Fitting an antibody to a bacterial HMA domain

How does an antibody hold a surface where greasy, sulfur-bearing side chains lie beside acids, an amide and histidines? Nonpolar groups gain from burial, but polar groups that give up their water need new partners. That was the problem posed by a largely helical site on an HMA domain-containing protein from the Terrabacteria group.

The target sequence was: MKQVTLKIDGMKCGMCEAHINDNVRHLDGIKKVSSSHIKGTCQIVCEDNVSIEDIKGAITKDGYHVLDEESSPYEKKGLFARIFKK

The starting antibody Fv was: VH: QVQLVQSGAEVKKPGASVKVSCKASGYTFTDYYIHWVRQAPGQGLEWMGYIQIRFGITKYNEKFKGKATMTSDTSASTAYMELSSLRSDDTAVYYCARPGGPSGVYFAYWGQGTTVTVSS VL: DIVMTQSPSTLSASVGDRVTITCKASQSVENILAWYQQKPGKAPKLLISDATTLQSGVPSRFSGSGSGTEFTLTISSLQPDDFATYFCQQLYGVPATFGQGTKLEIK

Predicted complex (target, then binder):
């Protein structure tokens, strides 16, 4: 899995956050999505095969601008993963 | 220009359901959200939720989850809201509304309202 | 949920009066606030967005001010067409919430 962080222009409020999150969440392979109008960012955890251009498209079709993008590997964390670690 | 025309008044018994329509014209229907707002008699306005038309994505005010179902028919440029398991306190005027722009949030355009009366 | 409280609930005034309606938010909503006018049997009409931005076709006697938690709608010289109920609305948070309304009546 990967984590994608987008920098977004035009996100002014929690309703805007909700719109962006809902549009991104409807793409196949999205696991988590979180937007902050304070930080101007959207953070996405998704499968490695999810297109960043598709994520950006879901946001820009609502009239927002994506200013920057970062992608990094994401490791699932949890008690279950710790139990099987030998 | 931009116009939202809602279906006519409905009188229902408790336990029934009702489907209110909101026909849009004068703009590209798939580019904008449709919000639903209710107003009980003599009361203020309550935001019920929205539907993003392009992909049918919905978000509900938690108060109306399980009560309201929002859908659309893009070929008819029409949004719908269905209310299930009607009770007397569902008696209200129901409005559809559209923001001023695709990323806008303020309700610049409103339907005329649909009165739903639930009585035994 | 962000609670919006309007005052007064009812306001009696005469044509020509300057009237002020206040809206208080339970937490900061920045400037993400709208004012609507509603006449009996009609849908609300958007007057002001972003706390201060007058909508196209709305008379210049209407103005909005405030930010954060306190907001004001002012009508500088009341006209007969202005007797209506006024609502504020925040869209800073989800769910969007409205004030309970202020009914402006002829004295």
């Amino acid at each position: 899995m990967k984590q994608v962080t987008l920098k977004i222009d035009g996100m002014k409020c929690g309703m805007c956050e909700a719109h962006i999150n809902d549009n991104v969440r409807h793409l196949d392979g999205i696991k988590k999505v979180s937007s902050s109008h304070i930080k101007g960012t959207c953070q996405i955890v998704c499968e490695d095969n999810v297109s960043i251009e598709d994520i950006k498209g879901a946001i820009t079709k609502d009239g927002y601008h994506v200013l920057d993008e970062e992608s990094s590997p994401y490791e699932k964390k949890g008690l279950f993963a710790r139990i099987f670690k030998k | 220009q931009v116009q939202l025309v809602q279906s006519g008044a409905e009188v229902k018994k408790p336990g029934a359901s009702v489907k209110v329509s909101c026909k849009a014209s004068g703009y590209t229907f798939t580019d904008y959200y449709i919000h639903w707002v209710r107003q009980a008699p003599g009361q203020g306005l309550e935001w019920m939720g929205y539907i993003q038309i392009r992909f049918g994505i919905t978000k509900y005010n938690e108060k109306f989850k399980g009560k309201a179902t929002m859908t659309s028919d893009t070929s008819a440029s029409t949004a719908y809201m269905e209310l299930s398991s009607l009770r007397s306190d569902d008696t209200a005027v129901y409005y559809c509304a559209r923001p001023g722009g695709p990323s806008g949030v303020y309700f610049a355009y409103w339907g005329q309202g649909t009165t739903v009366t639930v009585s035994s | 949920d962000i609670v919006m409280t309007q005052s007064p609930s009812t306001l009696s005034a005469s044509v020509g009066d300057r009237v002020t309606i206040t809206c208080k938010a339970s937490q900061s909503v920045e400037n993400i606030l709208a004012w609507y006018q509603q006449k009996p049997g009609k849908a609300p009409k958007l007057l002001i967005s972003d706390a201060t931005t007058l909508q196209s076709g709305v008379p210049s006697r209407f103005s909005g001010s405030g930010s954060g938690t306190e907001f004001t709608l002012t009508i500088s010289s009341l006209q007969p067409d202005d007797f209506a109920t006024y609502f504020c609305q925040q869209l800073y948070g989800v769910p969007a919430t409205f004030g309970q309304g202020t009914k402006l009546e002829i004295k």

All structures and effects on binding described here came from computational prediction, not from experiment. Numbering runs sequentially along each chain; antibody residues carry VH or VL, and unprefixed residues belong to the target. Each candidate was made from, and compared with, the best design so far, called the reference.

We begin in CDR-H1 with VH Y33H, which ranked worse. The tyrosine had lain against H19 and D62 and hydrogen bonded to N23 and D62. Histidine kept only the H19 contact, probably because its shorter side chain could not reach the others.

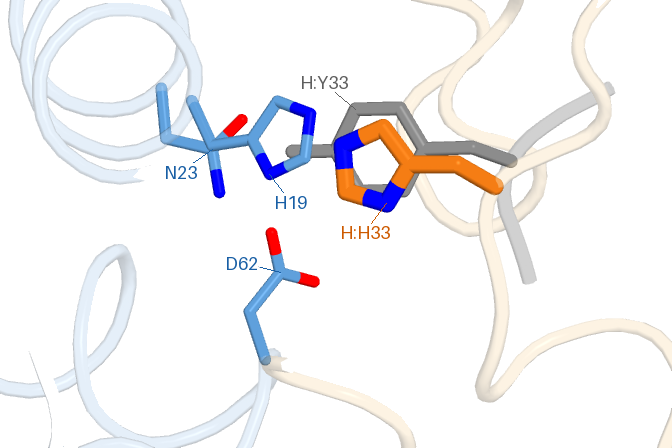
VH Y33H is shown with H19, N23 and D62, the old side chain in gray, the new in orange and the target residues in blue. These views use one predicted model apiece and draw its polar contacts as dashes; a bond that most other predictions lack is treated as absent in the text.

The pair VH I57L + VL V94L was disfavored by the calculation. In CDR-H2, the new leucine stayed against D22 and H26 but lost N23. In CDR-L3, leucine met M15 as valine had, and VH H35 also came against M15. Both substitutions were conservative, and their costs could not be separated.

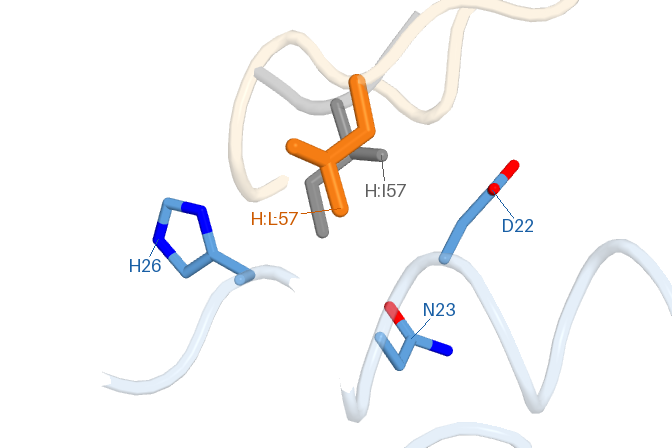
VH I57L is shown with D22, N23 and H26.

Next came VH Y50V in CDR-H2, and it ranked worse. Tyrosine had served both kinds of chemistry here, covering M15 and H19 while hydrogen bonding to D22. The variant could not be placed reliably, but valine has neither the reach nor the hydroxyl for that job.

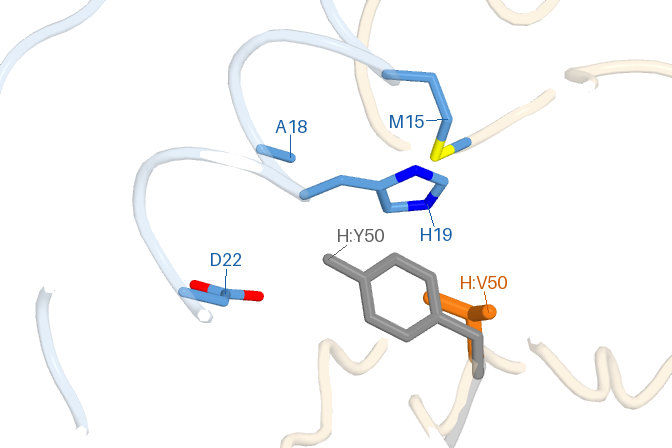
VH Y50V, laid onto the earlier design's pose, is shown with M15, A18, H19 and D22.

The candidate carrying VH Y33T ranked far worse, and its binding geometry was uncertain. Threonine retains a hydroxyl, but presumably holds it too near the backbone to replace the tyrosine's bonds to N23 and D62.

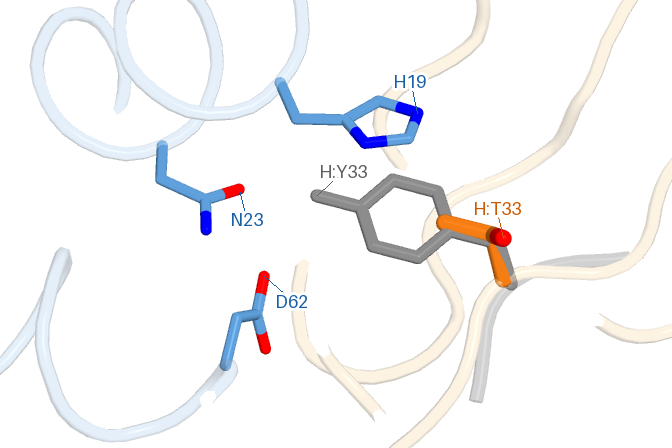
VH Y33T is shown with H19, N23 and D62.

With VH R54L in CDR-H2, the ranking was essentially unchanged, and the reference stayed. Leucine leaned on K61 just as arginine had, suggesting that in this setting a hydrocarbon chain could supply what the arginine offered.

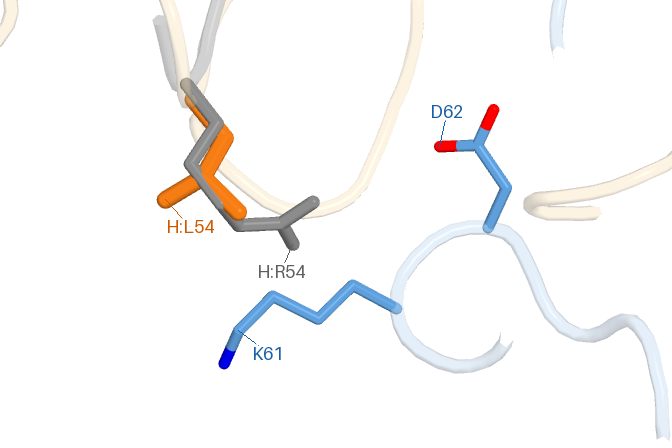
VH R54L is shown with K61 and D62.

VH R54E + VL V94T was strongly disfavored. The original residues had touched K61 and M15 respectively, and the variant gave no dependable structure. An acid near D62 might be repelled, and a hydroxyl might suit M15 poorly, but neither explanation was tested alone.

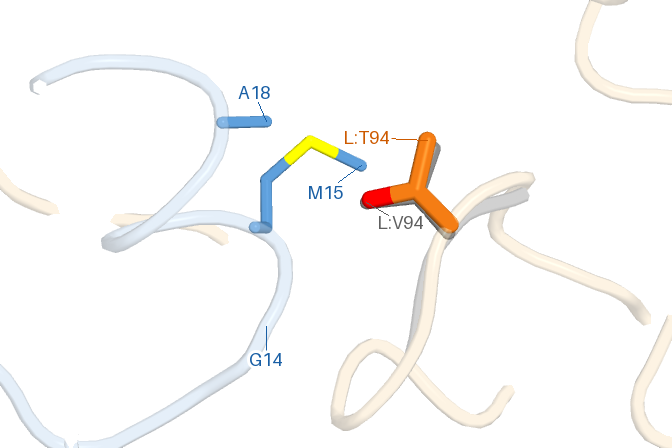
VL V94T is shown with G14, M15 and A18.

In CDR-L3, VL L91Y ranked worse. Leucine had rested against M15, and a larger ring may have crowded that methionine, although the predicted complex was too uncertain to show it.

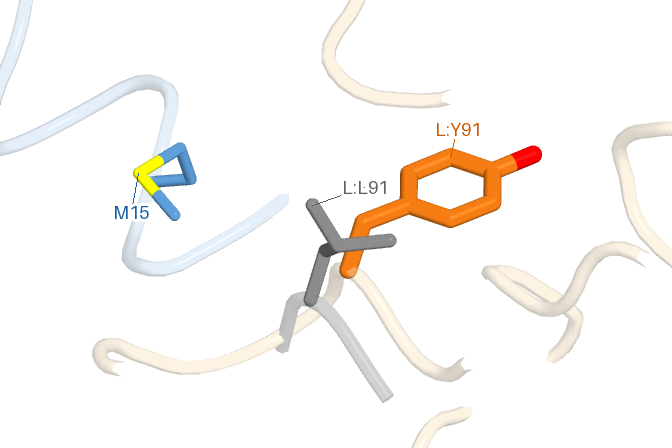
VL L91Y is shown with M15.

VH F55N + VH S103I was favored by the calculation and became the reference. In CDR-H2, a phenylalanine that only grazed K61 gave way to an asparagine hydrogen bonded to N23. In CDR-H3, isoleucine lost the serine's backbone hydrogen bond with D62 but lay against that residue as well as G63 and Y64. The new polar bond, the broader packing or both could have helped.

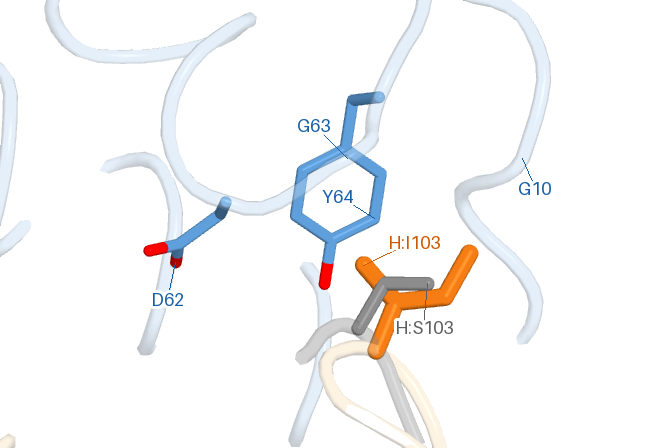
VH S103I is shown with G10, D62, G63 and Y64.

Against that reference, VH Y50R + VL Y92W ranked far worse, with no trustworthy placement. It replaced both the tyrosine spanning M15, H19 and D22 and a CDR-L3 tyrosine that touched H37 and bonded backbone to backbone with G14. The earlier valine result made VH Y50R a suspect, without clearing the tryptophan.

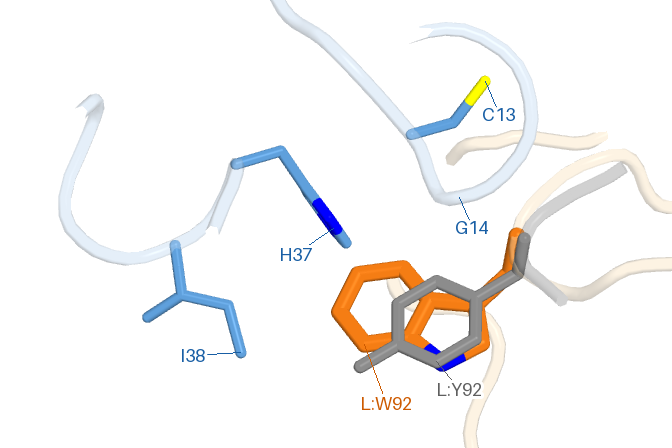
VL Y92W is shown with C13, G14, H37 and I38.

VH R54W was heavily disfavored. By now the arginine, though close to the like charge of K61, formed a salt bridge with D62. Tryptophan cannot make that bridge and adds rigid bulk; either might have mattered, but the model settled on no clear arrangement.

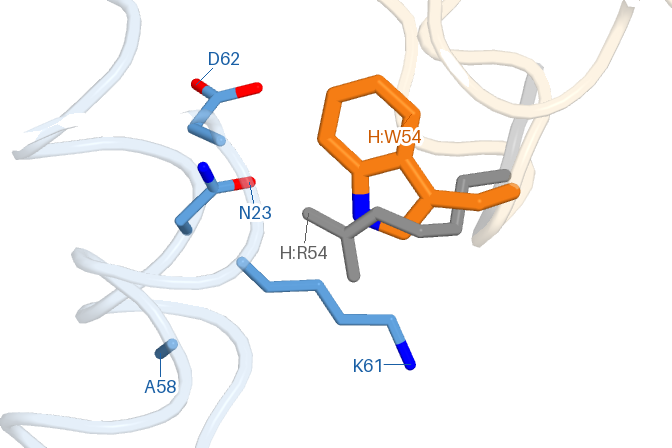
VH R54W is shown with N23, A58, K61 and D62.

Back in CDR-H1, VH Y33A ranked far worse and left the geometry in doubt. Alanine removed both ring and hydroxyl. Together with histidine and threonine, it suggested that engaging H19, N23 and D62 at once took the whole tyrosine.

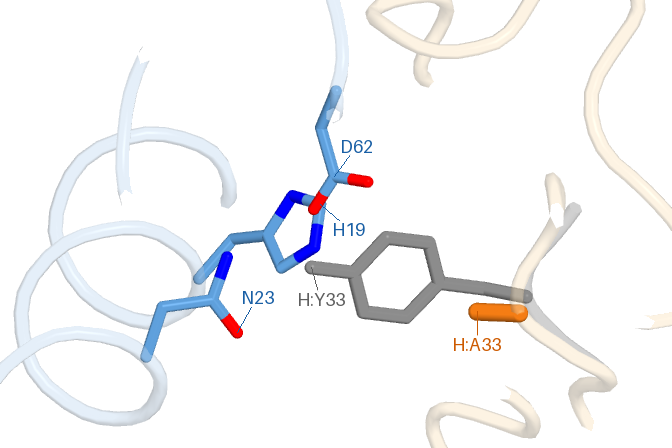
VH Y33A is shown with H19, N23 and D62.

For VH V105T in CDR-H3, the result was a far worse ranking. Valine had contacted C13 and M15, whereas threonine kept only C13. The two side chains are nearly the same shape, so the likely cause was a hydroxyl where the target's sulfur-rich patch preferred a methyl.

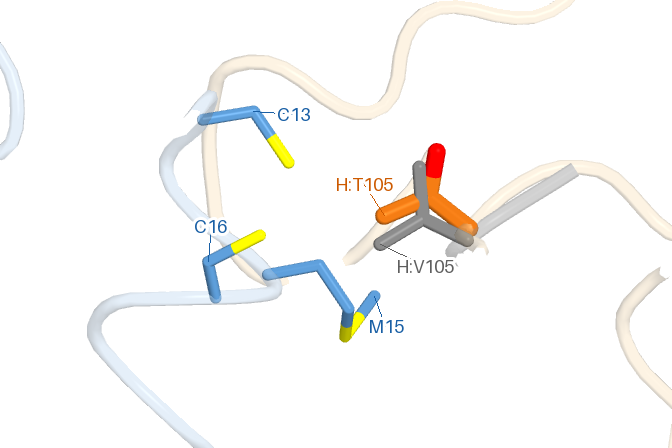
VH V105T is shown with C13, M15 and C16.

VL L91P ranked better and was carried forward. Leucine had packed against M15 and shared a backbone hydrogen bond with it, while proline merely brushed C13 and M15. The contacts did not explain the gain; perhaps proline's restricted backbone steadied CDR-L3.

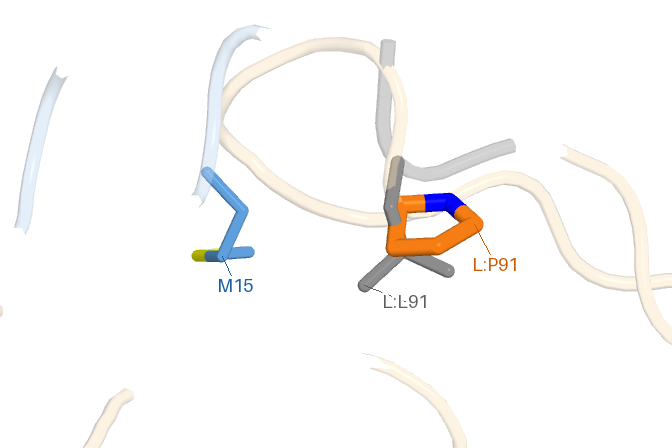
VL L91P is shown with M15.

Then VH Q52N, in CDR-H2, was strongly favored and became the reference. Both amides hydrogen bonded to N23 and D62, and nearby VH I57 lost its contact with N23, so no added partner accounted for the result. Asparagine is a methylene shorter, and may have made the same bonds with less strain or less loss of freedom.

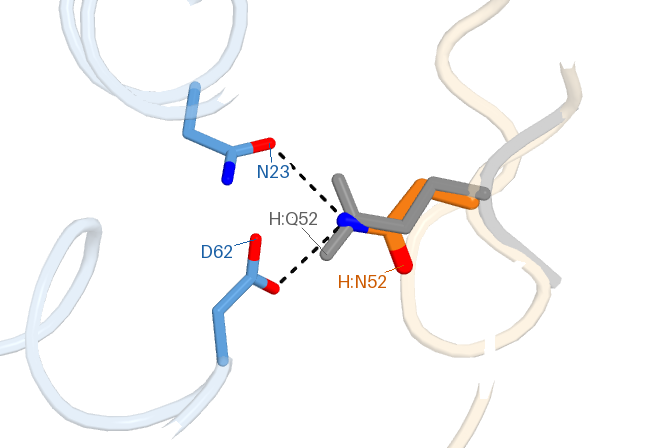
VH Q52N is shown with N23 and D62.

In CDR-H3, VH P102G ranked far worse. Proline had only skimmed D62, and glycine made no lasting contact. Elsewhere, VH I103 lost D62, VH R54 came near the like charge of K61, and VL Y92 replaced VL E30 as hydrogen bond partner to H37. Such scattered shifts suggested that the proline had held the loop in shape.

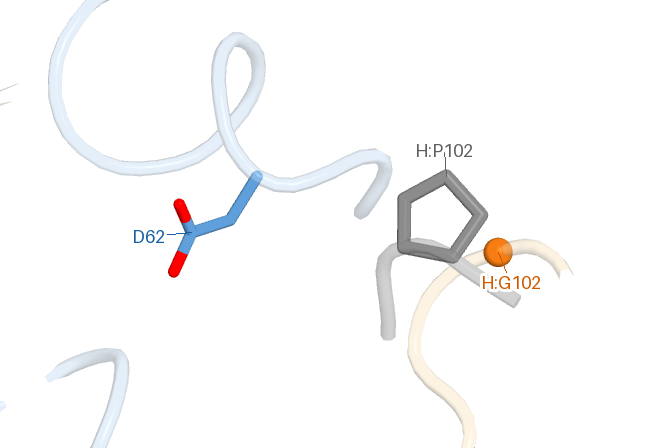
VH P102G is shown with D62.

VH N52K + VL G93L was sharply disfavored by the calculation. Lysine still bonded to N23 and made a salt bridge with D62, while the CDR-L3 substitution traded a faint touch on M15 for one on G14. However, VH Y33 stopped packing against D62, VH Y50 lost M15, and VH N55 lost its bond to N23. Added bulk at either position may have displaced these neighbors, costing more than the salt bridge returned.

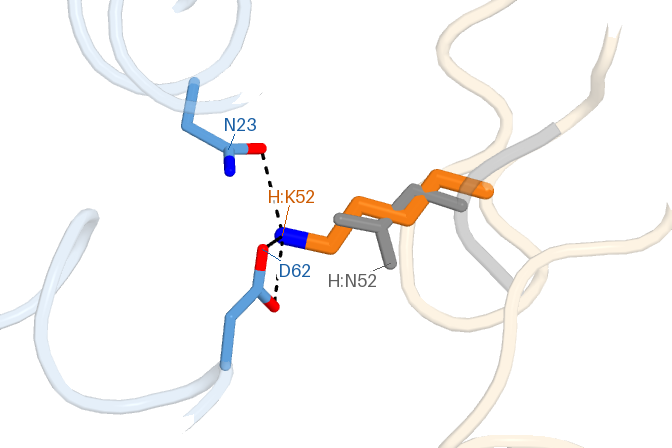
VH N52K is shown with N23 and D62.

VL Y92R ranked about level with the reference and was not adopted. Arginine kept the backbone bond with G14 and the H37 contact but lost C13. In CDR-L1, VL E30 gained packing against H37 and VL I32 lost K12. A bond made through the backbone may explain why so different a side chain was tolerated.

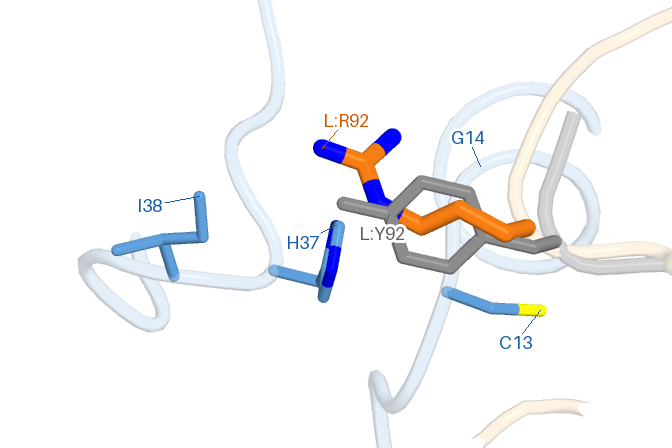
VL Y92R is shown with C13, G14, H37 and I38.

The best design overall therefore carried VH Q52N + VH F55N + VH S103I + VL L91P. It ranked far better than the start, and its interface was predicted with confidence.

Its sequence was: VH: QVQLVQSGAEVKKPGASVKVSCKASGYTFTDYYIHWVRQAPGQGLEWMGYINIRNGITKYNEKFKGKATMTSDTSASTAYMELSSLRSDDTAVYYCARPGGPIGVYFAYWGQGTTVTVSS VL: DIVMTQSPSTLSASVGDRVTITCKASQSVENILAWYQQKPGKAPKLLISDATTLQSGVPSRFSGSGSGTEFTLTISSLQPDDFATYFCQQPYGVPATFGQGTKLEIK

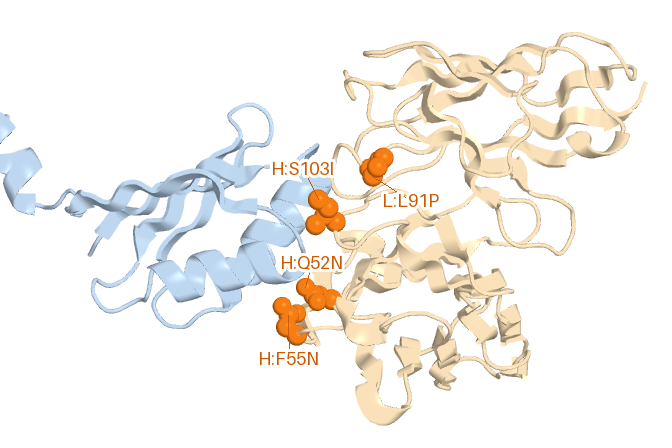
The final complex is shown with the target in pale blue, the antibody in pale orange and the side chains that differ from the start as orange spheres.

So what did this target want? Around H19, D22, N23 and D62, the predictions favored polar side chains of suitable reach: tyrosines at VH 33 and VH 50, and a short amide at VH 52. Asparagine at VH 55 and isoleucine at VH 103 were favored as a pair. Salt bridges from VH R54 to D62, VH K59 to D22 and VL D50 to K12 accompanied this network, though the latter two were never probed.

Around C13 and M15, the predictions favored nonpolar cover, most clearly from VH V105, with VH W47 and VL V94 also against the methionine and the backbone of VL 92 holding G14. They also preferred prolines at VH 102 and VL 91, despite minimal contact. They argued against shortening the VH 33 and VH 50 tyrosines, putting a hydroxyl at VH 105, loosening CDR-H3 with glycine, placing tryptophan at VH 54, or gaining a salt bridge at the expense of neighboring contacts.